Target, Transglycosylase SLT domain-containing protein: MTVLLGGCGGGVDIPDDMPPGPGVPLPAINIDAPGRAATQLSDWADQQSEEVGVDPVALEAYGYAAAVMARAEPECGIAWTTIAGIASVESAHGTHRGANLNSDGTVRPAIIGVPLDGTKGNAVIRDTDGGKLDNDKVFDRAVGPLQFIPETWKRWGVDANGDGNIDPQSIDDAALTAARYLCARGGNLTSPDGWQRALLAYNQSNKYMHVVRDRAAIYSIGQRV

Starting minibinder: VIDLTEEQMKEIKEFAKSLTPEQKEELQKIYELSKKDQEKVKDDFIKFLKKYGFGKDDPELPSFVENKYYLVLSKLIEIIGA

Predicted structure:
Amino acid sequence: MTVLLGGCGGGVDIPDDMPPGPGVPLPAINIDAPGRAATQLSDWADQQSEEVGVDPVALEAYGYAAAVMARAEPECGIAWTTIAGIASVESAHGTHRGANLNSDGTVRPAIIGVPLDGTKGNAVIRDTDGGKLDNDKVFDRAVGPLQFIPETWKRWGVDANGDGNIDPQSIDDAALTAARYLCARGGNLTSPDGWQRALLAYNQSNKYMHVVRDRAAIYSIGQRV
Amino acid sequence: VIDLTEEQMKEIKEFAKSLTPEQKEELQKIYELSKKDQEKVKDDFIKFLKKYGFGKDDPELPSFVENKYYLVLSKLIEIIGA
Repeated sequence: MTVLLGGCGGGVDIPDDMPPGPGVPLPAINIDAPGRAATQLSDWADQQSEEVGVDPVALEAYGYAAAVMARAEPECGIAWTTIAGIASVESAHGTHRGANLNSDGTVRPAIIGVPLDGTKGNAVIRDTDGGKLDNDKVFDRAVGPLQFIPETWKRWGVDANGDGNIDPQSIDDAALTAARYLCARGGNLTSPDGWQRALLAYNQSNKYMHVVRDRAAIYSIGQRV
Repeated sequence: VIDLTEEQMKEIKEFAKSLTPEQKEELQKIYELSKKDQEKVKDDFIKFLKKYGFGKDDPELPSFVENKYYLVLSKLIEIIGA
């Protein structure tokens, strides 16, 4: 049995690289496998979960999204640590507002944010979906563990877990949708400019971008946020 | 995540078509500063939009610009660089 005394302050400083590190590499998988293909990452996700303290179902989703994008957009280079960093900030990996991440990757109850009505520094976004995804017919609300507004979800959403639904409350669907959006907006996320551009497109706050960078960096070295 | 709507995209494209080469250079300089000081860039970009008539015939900027300024800026830069 090993007591990790070195981690009590003599340990590792958070890397300050931009972009943050990519973390432990994924094993090769068949991204076209039937059903929830992310399950192929279960051994990797279990090992990472022990190190970073993130639900292995969430880690499977983040890894799968990165693997899909490695083929779909080879120039992007998005890492699972970036997706995990965003999910940490947006929903604590699907646990904000009393939600729990289920073994099928869905969050329940549905995560639905505050109305985007201009109060408390929030943007003003009027309802675009009749309340279908966010239960609000006056103003849109960000939904799911990756916090998409319904109109953005309509444009970018994808079925990543093979269940025939395009569901913002599925960590699989949300993670791959986020990766698609980030790659489209940033181009090359292995470059400092590309990564920053992607994150600022996701949320136009430097403070947000730096928090995500720090959390992704923490995950990249096998640490808990 | 908030993205540009199709209508907002059309408005941005129309504005981009109206820019002279000198105005495009001014916009590029604002974008390069975005790498260093986003609050100053937001102010400079908002002034740029007002100065050159974004939102045509309306003295006020469309409300989405304040909430999505970086997306508008990034899209304009993409269009004028094409």

All structures and binding effects described here are computed, not measured.

## Round 1: Asn67

The starting design, the first reference, receives glutamine in place of Asn67, a helix 4 residue that touches target Ala123 and hydrogen-bonds through its backbone to target Gln204. The mutation is predicted to leave the binder neither more nor less potent and is not kept. Gln67 loses the Ala123 contact but retains the backbone bond, which probably depends little on side-chain length.

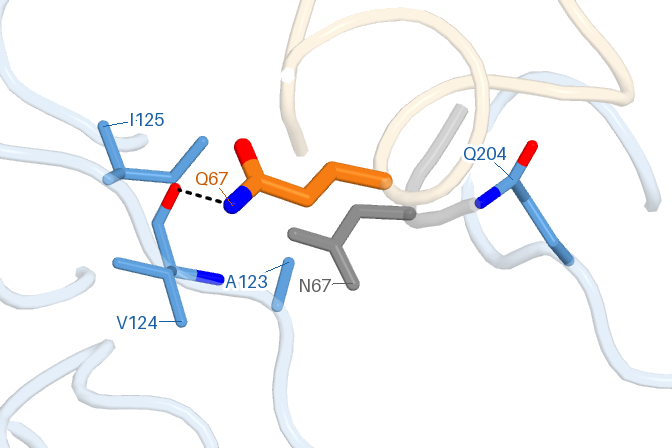
Glutamine (orange) in place of binder Asn67 (gray), with target Ala123, Val124, Ile125 and Gln204 (blue). Only one of the repeated predictions is pictured each time, with dashes for its possible hydrogen bonds; the text follows the consensus of the predictions, so the two can differ.

## Round 2: Tyr70

Alanine goes in place of binder Tyr70, which rests on target Arg197 and Leu200 from helix 4 and bonds through its backbone to target Gln204. Binding is expected to decrease sharply relative to the reference, which stands. No reliable complex emerges, plausibly because a methyl group cannot cover the surface beneath the ring.

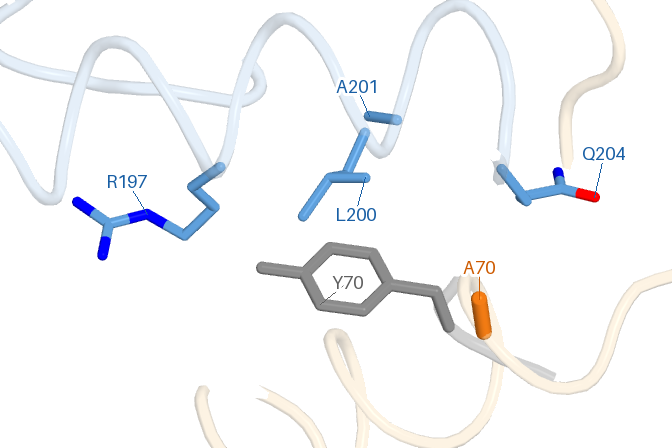
Alanine in place of binder Tyr70, with target Arg197, Leu200, Ala201 and Gln204.

## Round 3: Val1

The binder takes glycine in place of Val1. This terminal loop residue forms backbone hydrogen bonds with target Gln147, Ile149 and Thr152 and nestles among target Phe148, Thr152, Tyr181 and Tyr202. The prediction classes the mutant as affinity-reducing, and it is dropped. Its placement is uncertain; valine's side chain may be what seats the terminus in this aromatic pocket.

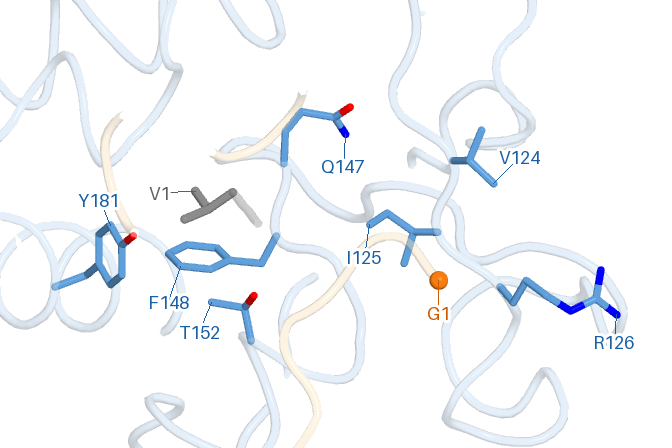
Glycine in place of binder Val1, overlaid on the reference pose, with target residues including Gln147, Phe148, Thr152 and Tyr181.

## Round 4: Thr5

Isoleucine is tested in place of Thr5, a binder loop residue lying against target Glu151. Predicted binding is worse than that of the reference, so threonine stays. The variant has no dependable bound structure, though a purely nonpolar side chain may suit the acidic neighbor poorly.

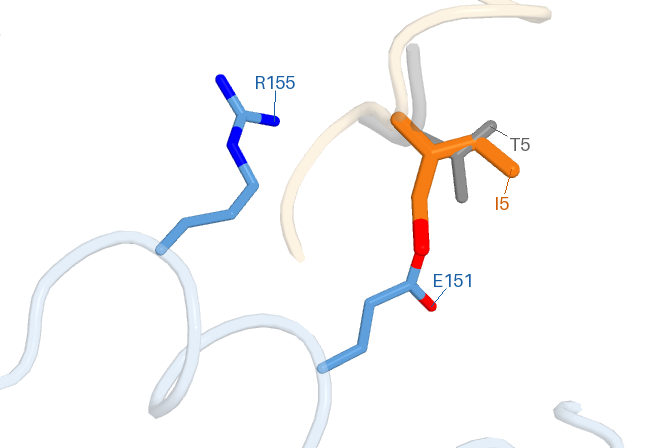
Isoleucine in place of binder Thr5, with target Glu151 and Arg155.

## Round 5: Met9

Binder helix 1 receives isoleucine in place of Met9, which only grazes target Arg155. The mutation leaves computed potency about the same and is not retained. Ile9 has no persistent target contact, suggesting that a hydrophobic residue here contributes little to the interface.

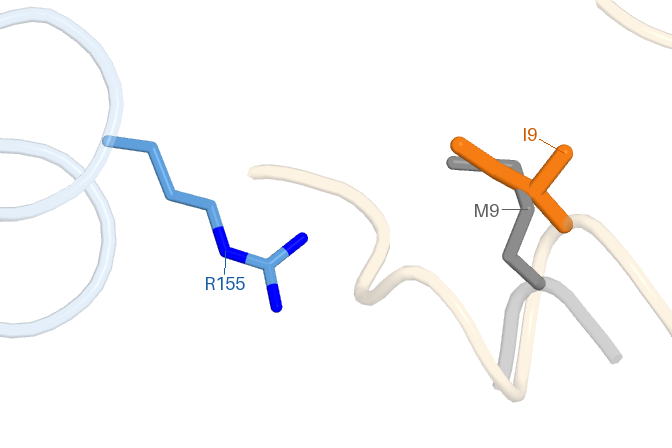
Isoleucine in place of binder Met9, with target Arg155.

## Round 6: Gln38

Valine goes in place of Gln38, which contacts target Asn206 from binder helix 3. Binding is expected to increase greatly, and this variant becomes the reference. Val38 lies against target Leu200, while binder Tyr31 gains a hydrogen bond to target Arg197 and binder Tyr70 settles against target Gln204. A compact nonpolar group probably covers the leucine well and lets neighboring residues fit more closely.

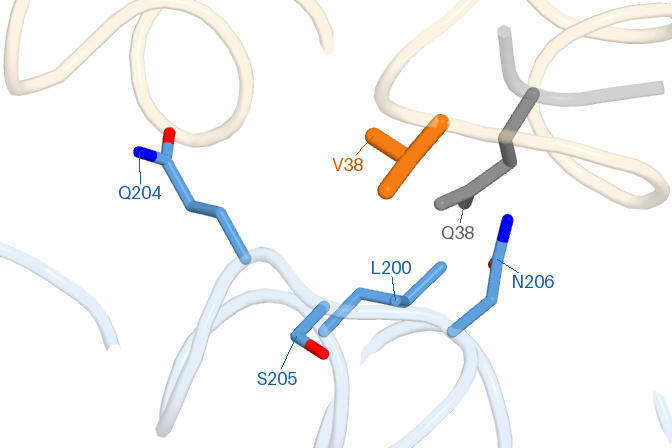
Valine in place of binder Gln38, with target Leu200, Gln204, Ser205 and Asn206.

## Round 7: Leu71

Binder helix 4 takes tryptophan in place of Leu71, which touches target Ala201. The mutant is computed to be strongly affinity-reducing and is discarded. It cannot be placed reliably on the target, possibly because the indole is too large for the space leucine occupies.

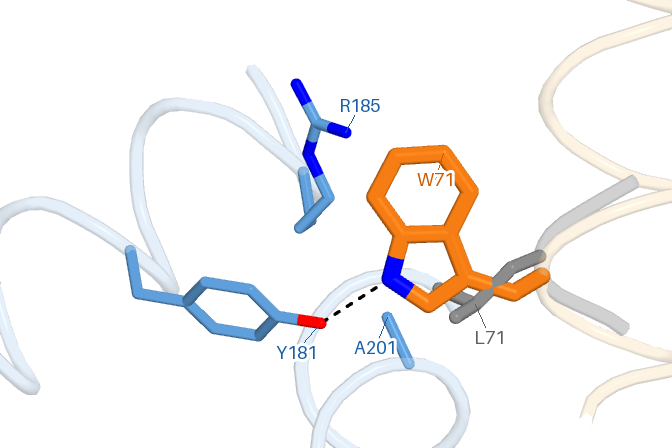
Tryptophan in place of binder Leu71, with target Tyr181, Arg185 and Ala201.

## Round 8: Tyr69

Glutamate is introduced in place of Tyr69 in binder helix 4, where tyrosine leans on target Gln204 and bonds to it through the backbone. Modelled binding is on par with that of the reference, which is unchanged. Glu69 makes no lasting contact, and some other interactions lapse, including that of binder Val38 with target Leu200. New backbone bonds from binder Ser34 and Lys35 to target Asn206 may compensate.

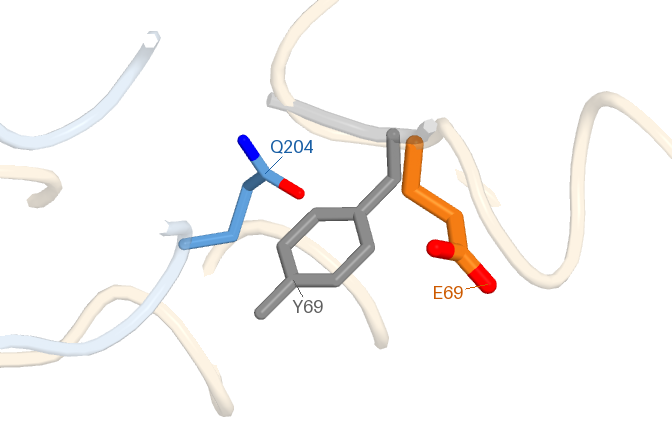
Glutamate in place of binder Tyr69, with target Gln204.

## Round 9: Lys35

Binder helix 2 receives phenylalanine in place of Lys35, the salt-bridge partner of target Asp193. The mutation is predicted to render the binder far less potent, and lysine stays. Phe35 touches target Asp193, Gln196, Arg197 and Leu200, but this broader contact apparently cannot replace the charge pair.

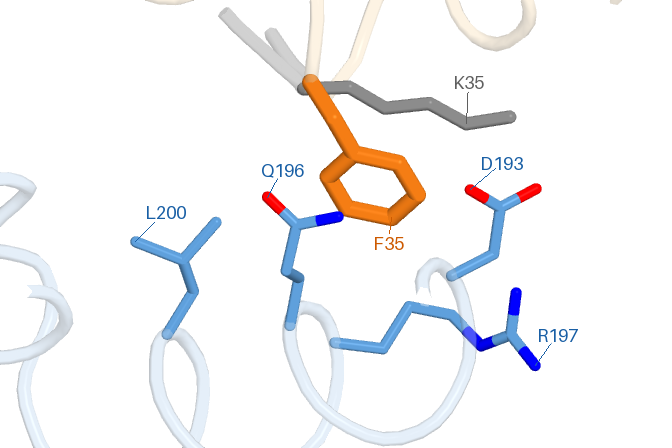
Phenylalanine in place of binder Lys35, with target Asp193, Gln196, Arg197 and Leu200.

## Round 10: Asn67

Glutamine in place of binder Asn67 is now tested alongside Val38; in this reference, the asparagine's backbone bonds to target Gln204. Binding is expected to stay level, and the mutation is not adopted. Gln67 keeps that bond, touches target Ala123 and Val124, and hydrogen-bonds to the latter's backbone. These additions may merely offset the cost of ordering a longer side chain.

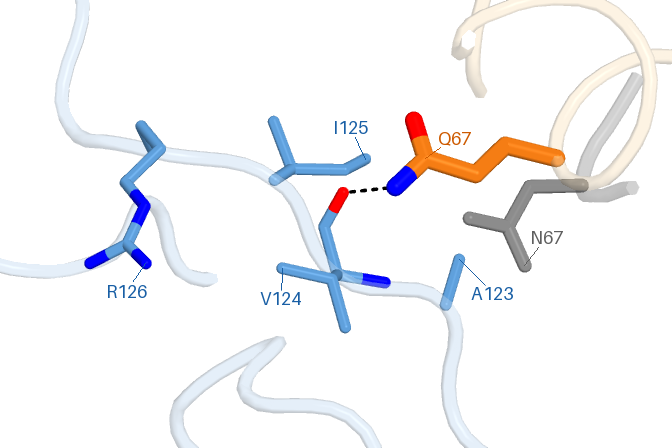
Glutamine in place of binder Asn67, with target Ala123, Val124, Ile125 and Arg126.

## Round 11: Leu71

Phenylalanine goes in place of binder Leu71, the neighbor of target Ala201. The predicted classification is strongly affinity-reducing, so leucine remains. Phe71 meets target Arg185 instead, and the contacts that binder Tyr31 and Tyr70 gained in round 6 disappear. Together with the tryptophan result, this suggests that aromatic bulk here disturbs the surrounding fit.

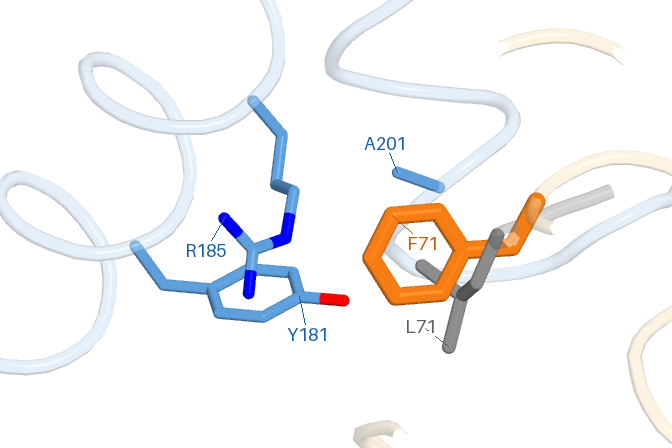
Phenylalanine in place of binder Leu71, with target Tyr181, Arg185 and Ala201.

## Round 12: Tyr70

The binder takes phenylalanine in place of Tyr70, which now contacts target Arg197, Leu200, Ala201 and Gln204. Computed binding is worse than that of the reference, and the mutation is dropped. Phe70 preserves the same interactions, including the backbone bond to Gln204, so the contacts do not explain the hydroxyl's apparent value.

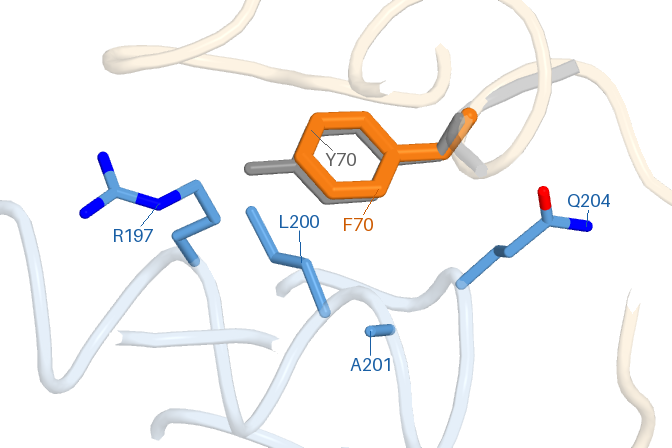
Phenylalanine in place of binder Tyr70, with target Arg197, Leu200, Ala201 and Gln204.

## Round 13: Tyr70

Aspartate is tested in place of binder Tyr70, over the same target patch from Arg197 to Gln204. It is predicted to render the binder much less potent, and tyrosine is retained. No trustworthy bound arrangement results. As with alanine, loss of the ring is the likely cause, and a negative charge near the arginine seems no substitute.

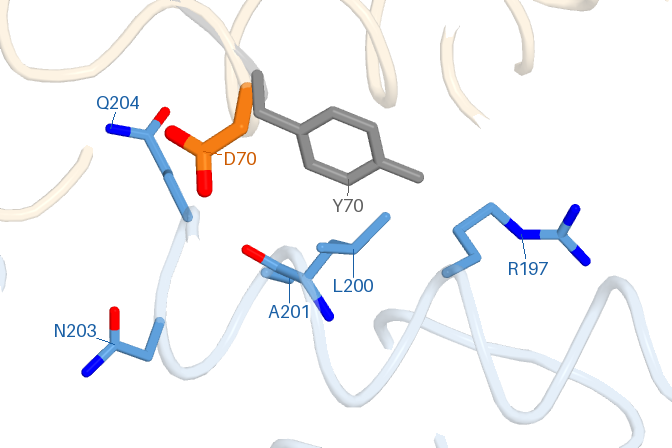
Aspartate in place of binder Tyr70, overlaid on the reference pose, with target Arg197, Leu200, Ala201, Asn203 and Gln204.

## Round 14: Asp37

Serine goes in place of Asp37, a binder loop residue hydrogen-bonded to target Asn206. Binding is expected to remain level with the reference, which stands. Ser37 only brushes the asparagine, so the original bond probably adds little, as is common where water competes for polar groups.

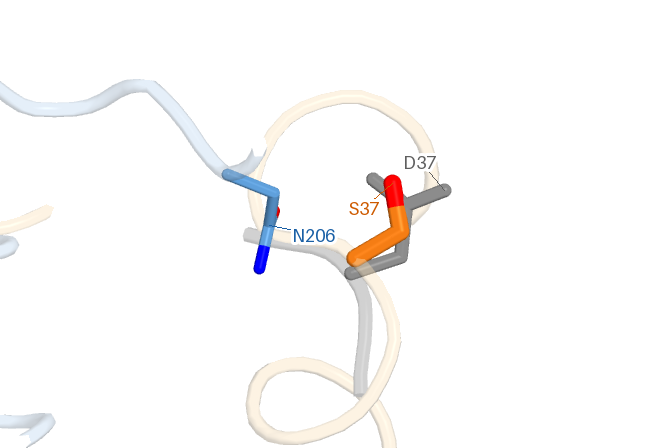
Serine in place of binder Asp37, with target Asn206.

## Round 15: Met9

Binder helix 1 receives glutamate in place of Met9, which makes only marginal contact with target Arg155. The prediction classes this mutant as affinity-enhancing, and it becomes the reference. Glu9 forms salt bridges with target Arg155 and Arg185, while binder Asp3 gains a hydrogen bond to target Tyr181 and the backbone of binder Ile2 loses its own. Charge complementarity likely explains why glutamate helps where isoleucine does not.

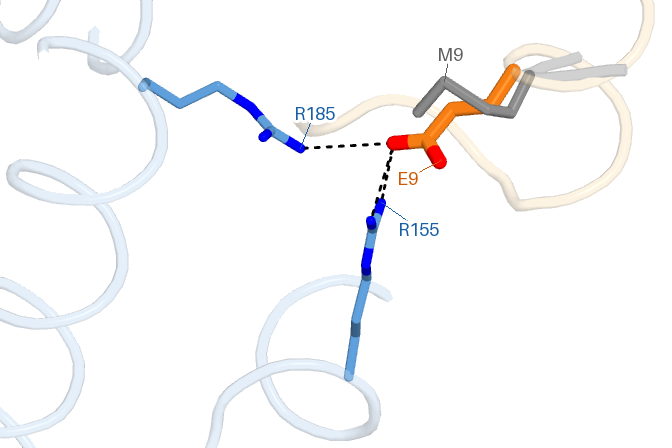
Glutamate in place of binder Met9, with target Arg155 and Arg185.

## Round 16: Val1

Glutamine is introduced in place of binder Val1, which occupies the aromatic pocket and pairs with the backbone of target Gln147 and Ile149. Predicted binding is far worse than that of the reference, so valine stays. Gln1 remains in the pocket and hydrogen-bonds to target Ile149 and Tyr202, but the original backbone pairing is lost, and binder Asp3 loses contact with target Tyr181. Given the glycine result, the pocket appears to prefer a compact nonpolar side chain.

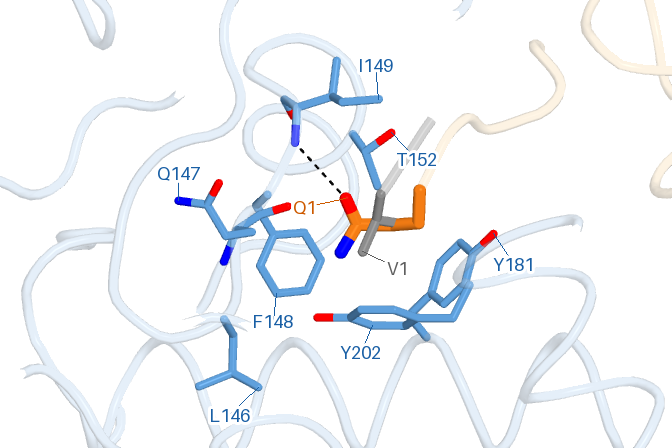
Glutamine in place of binder Val1, with target residues including Gln147, Phe148, Ile149, Tyr181 and Tyr202.

## Final design and target preferences

The best design carries valine in place of Gln38 and glutamate in place of Met9. Its interface is modelled with confidence, and it is predicted to bind far better than the starting design.

Final sequence: VIDLTEEQEKEIKEFAKSLTPEQKEELQKIYELSKKDVEKVKDDFIKFLKKYGFGKDDPELPSFVENKYYLVLSKLIEIIGA

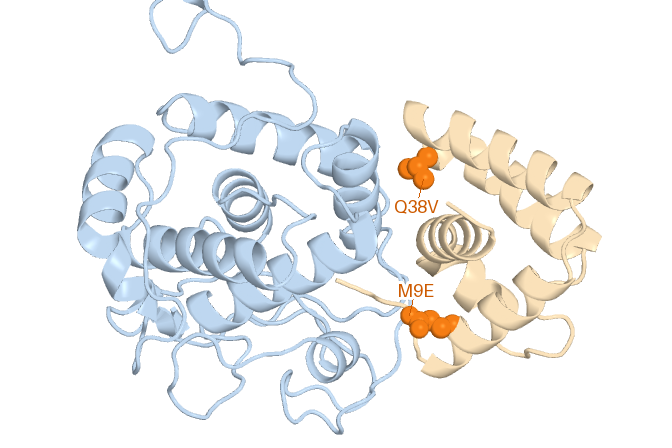
The final complex, with the target in pale blue, the binder in pale orange and the mutated side chains, Glu9 and Val38, as orange spheres.

At the binder's N-terminal end, the predictions favor a small branched hydrophobic residue, Val1, in the pocket formed by target Phe148, Tyr181 and Tyr202. They also favor acidic residues facing target Arg155 and Arg185, supplied by binder Glu9 and the untested Asp3. Along the target helix bearing Asp193 to Ala201, they favor binder Lys35 for charge pairing, Val38 and Leu71 as modestly sized aliphatic groups, and Tyr70 with both its ring and its hydroxyl.

Binder positions 37, 67 and 69 tolerate the mutations tried. The predictions disfavor glycine or glutamine at position 1, isoleucine at 5, phenylalanine at 35, loss of tyrosine at 70 and aromatic bulk at 71. Overall, they reward side chains matched to the target in size and charge more than additional contacts alone.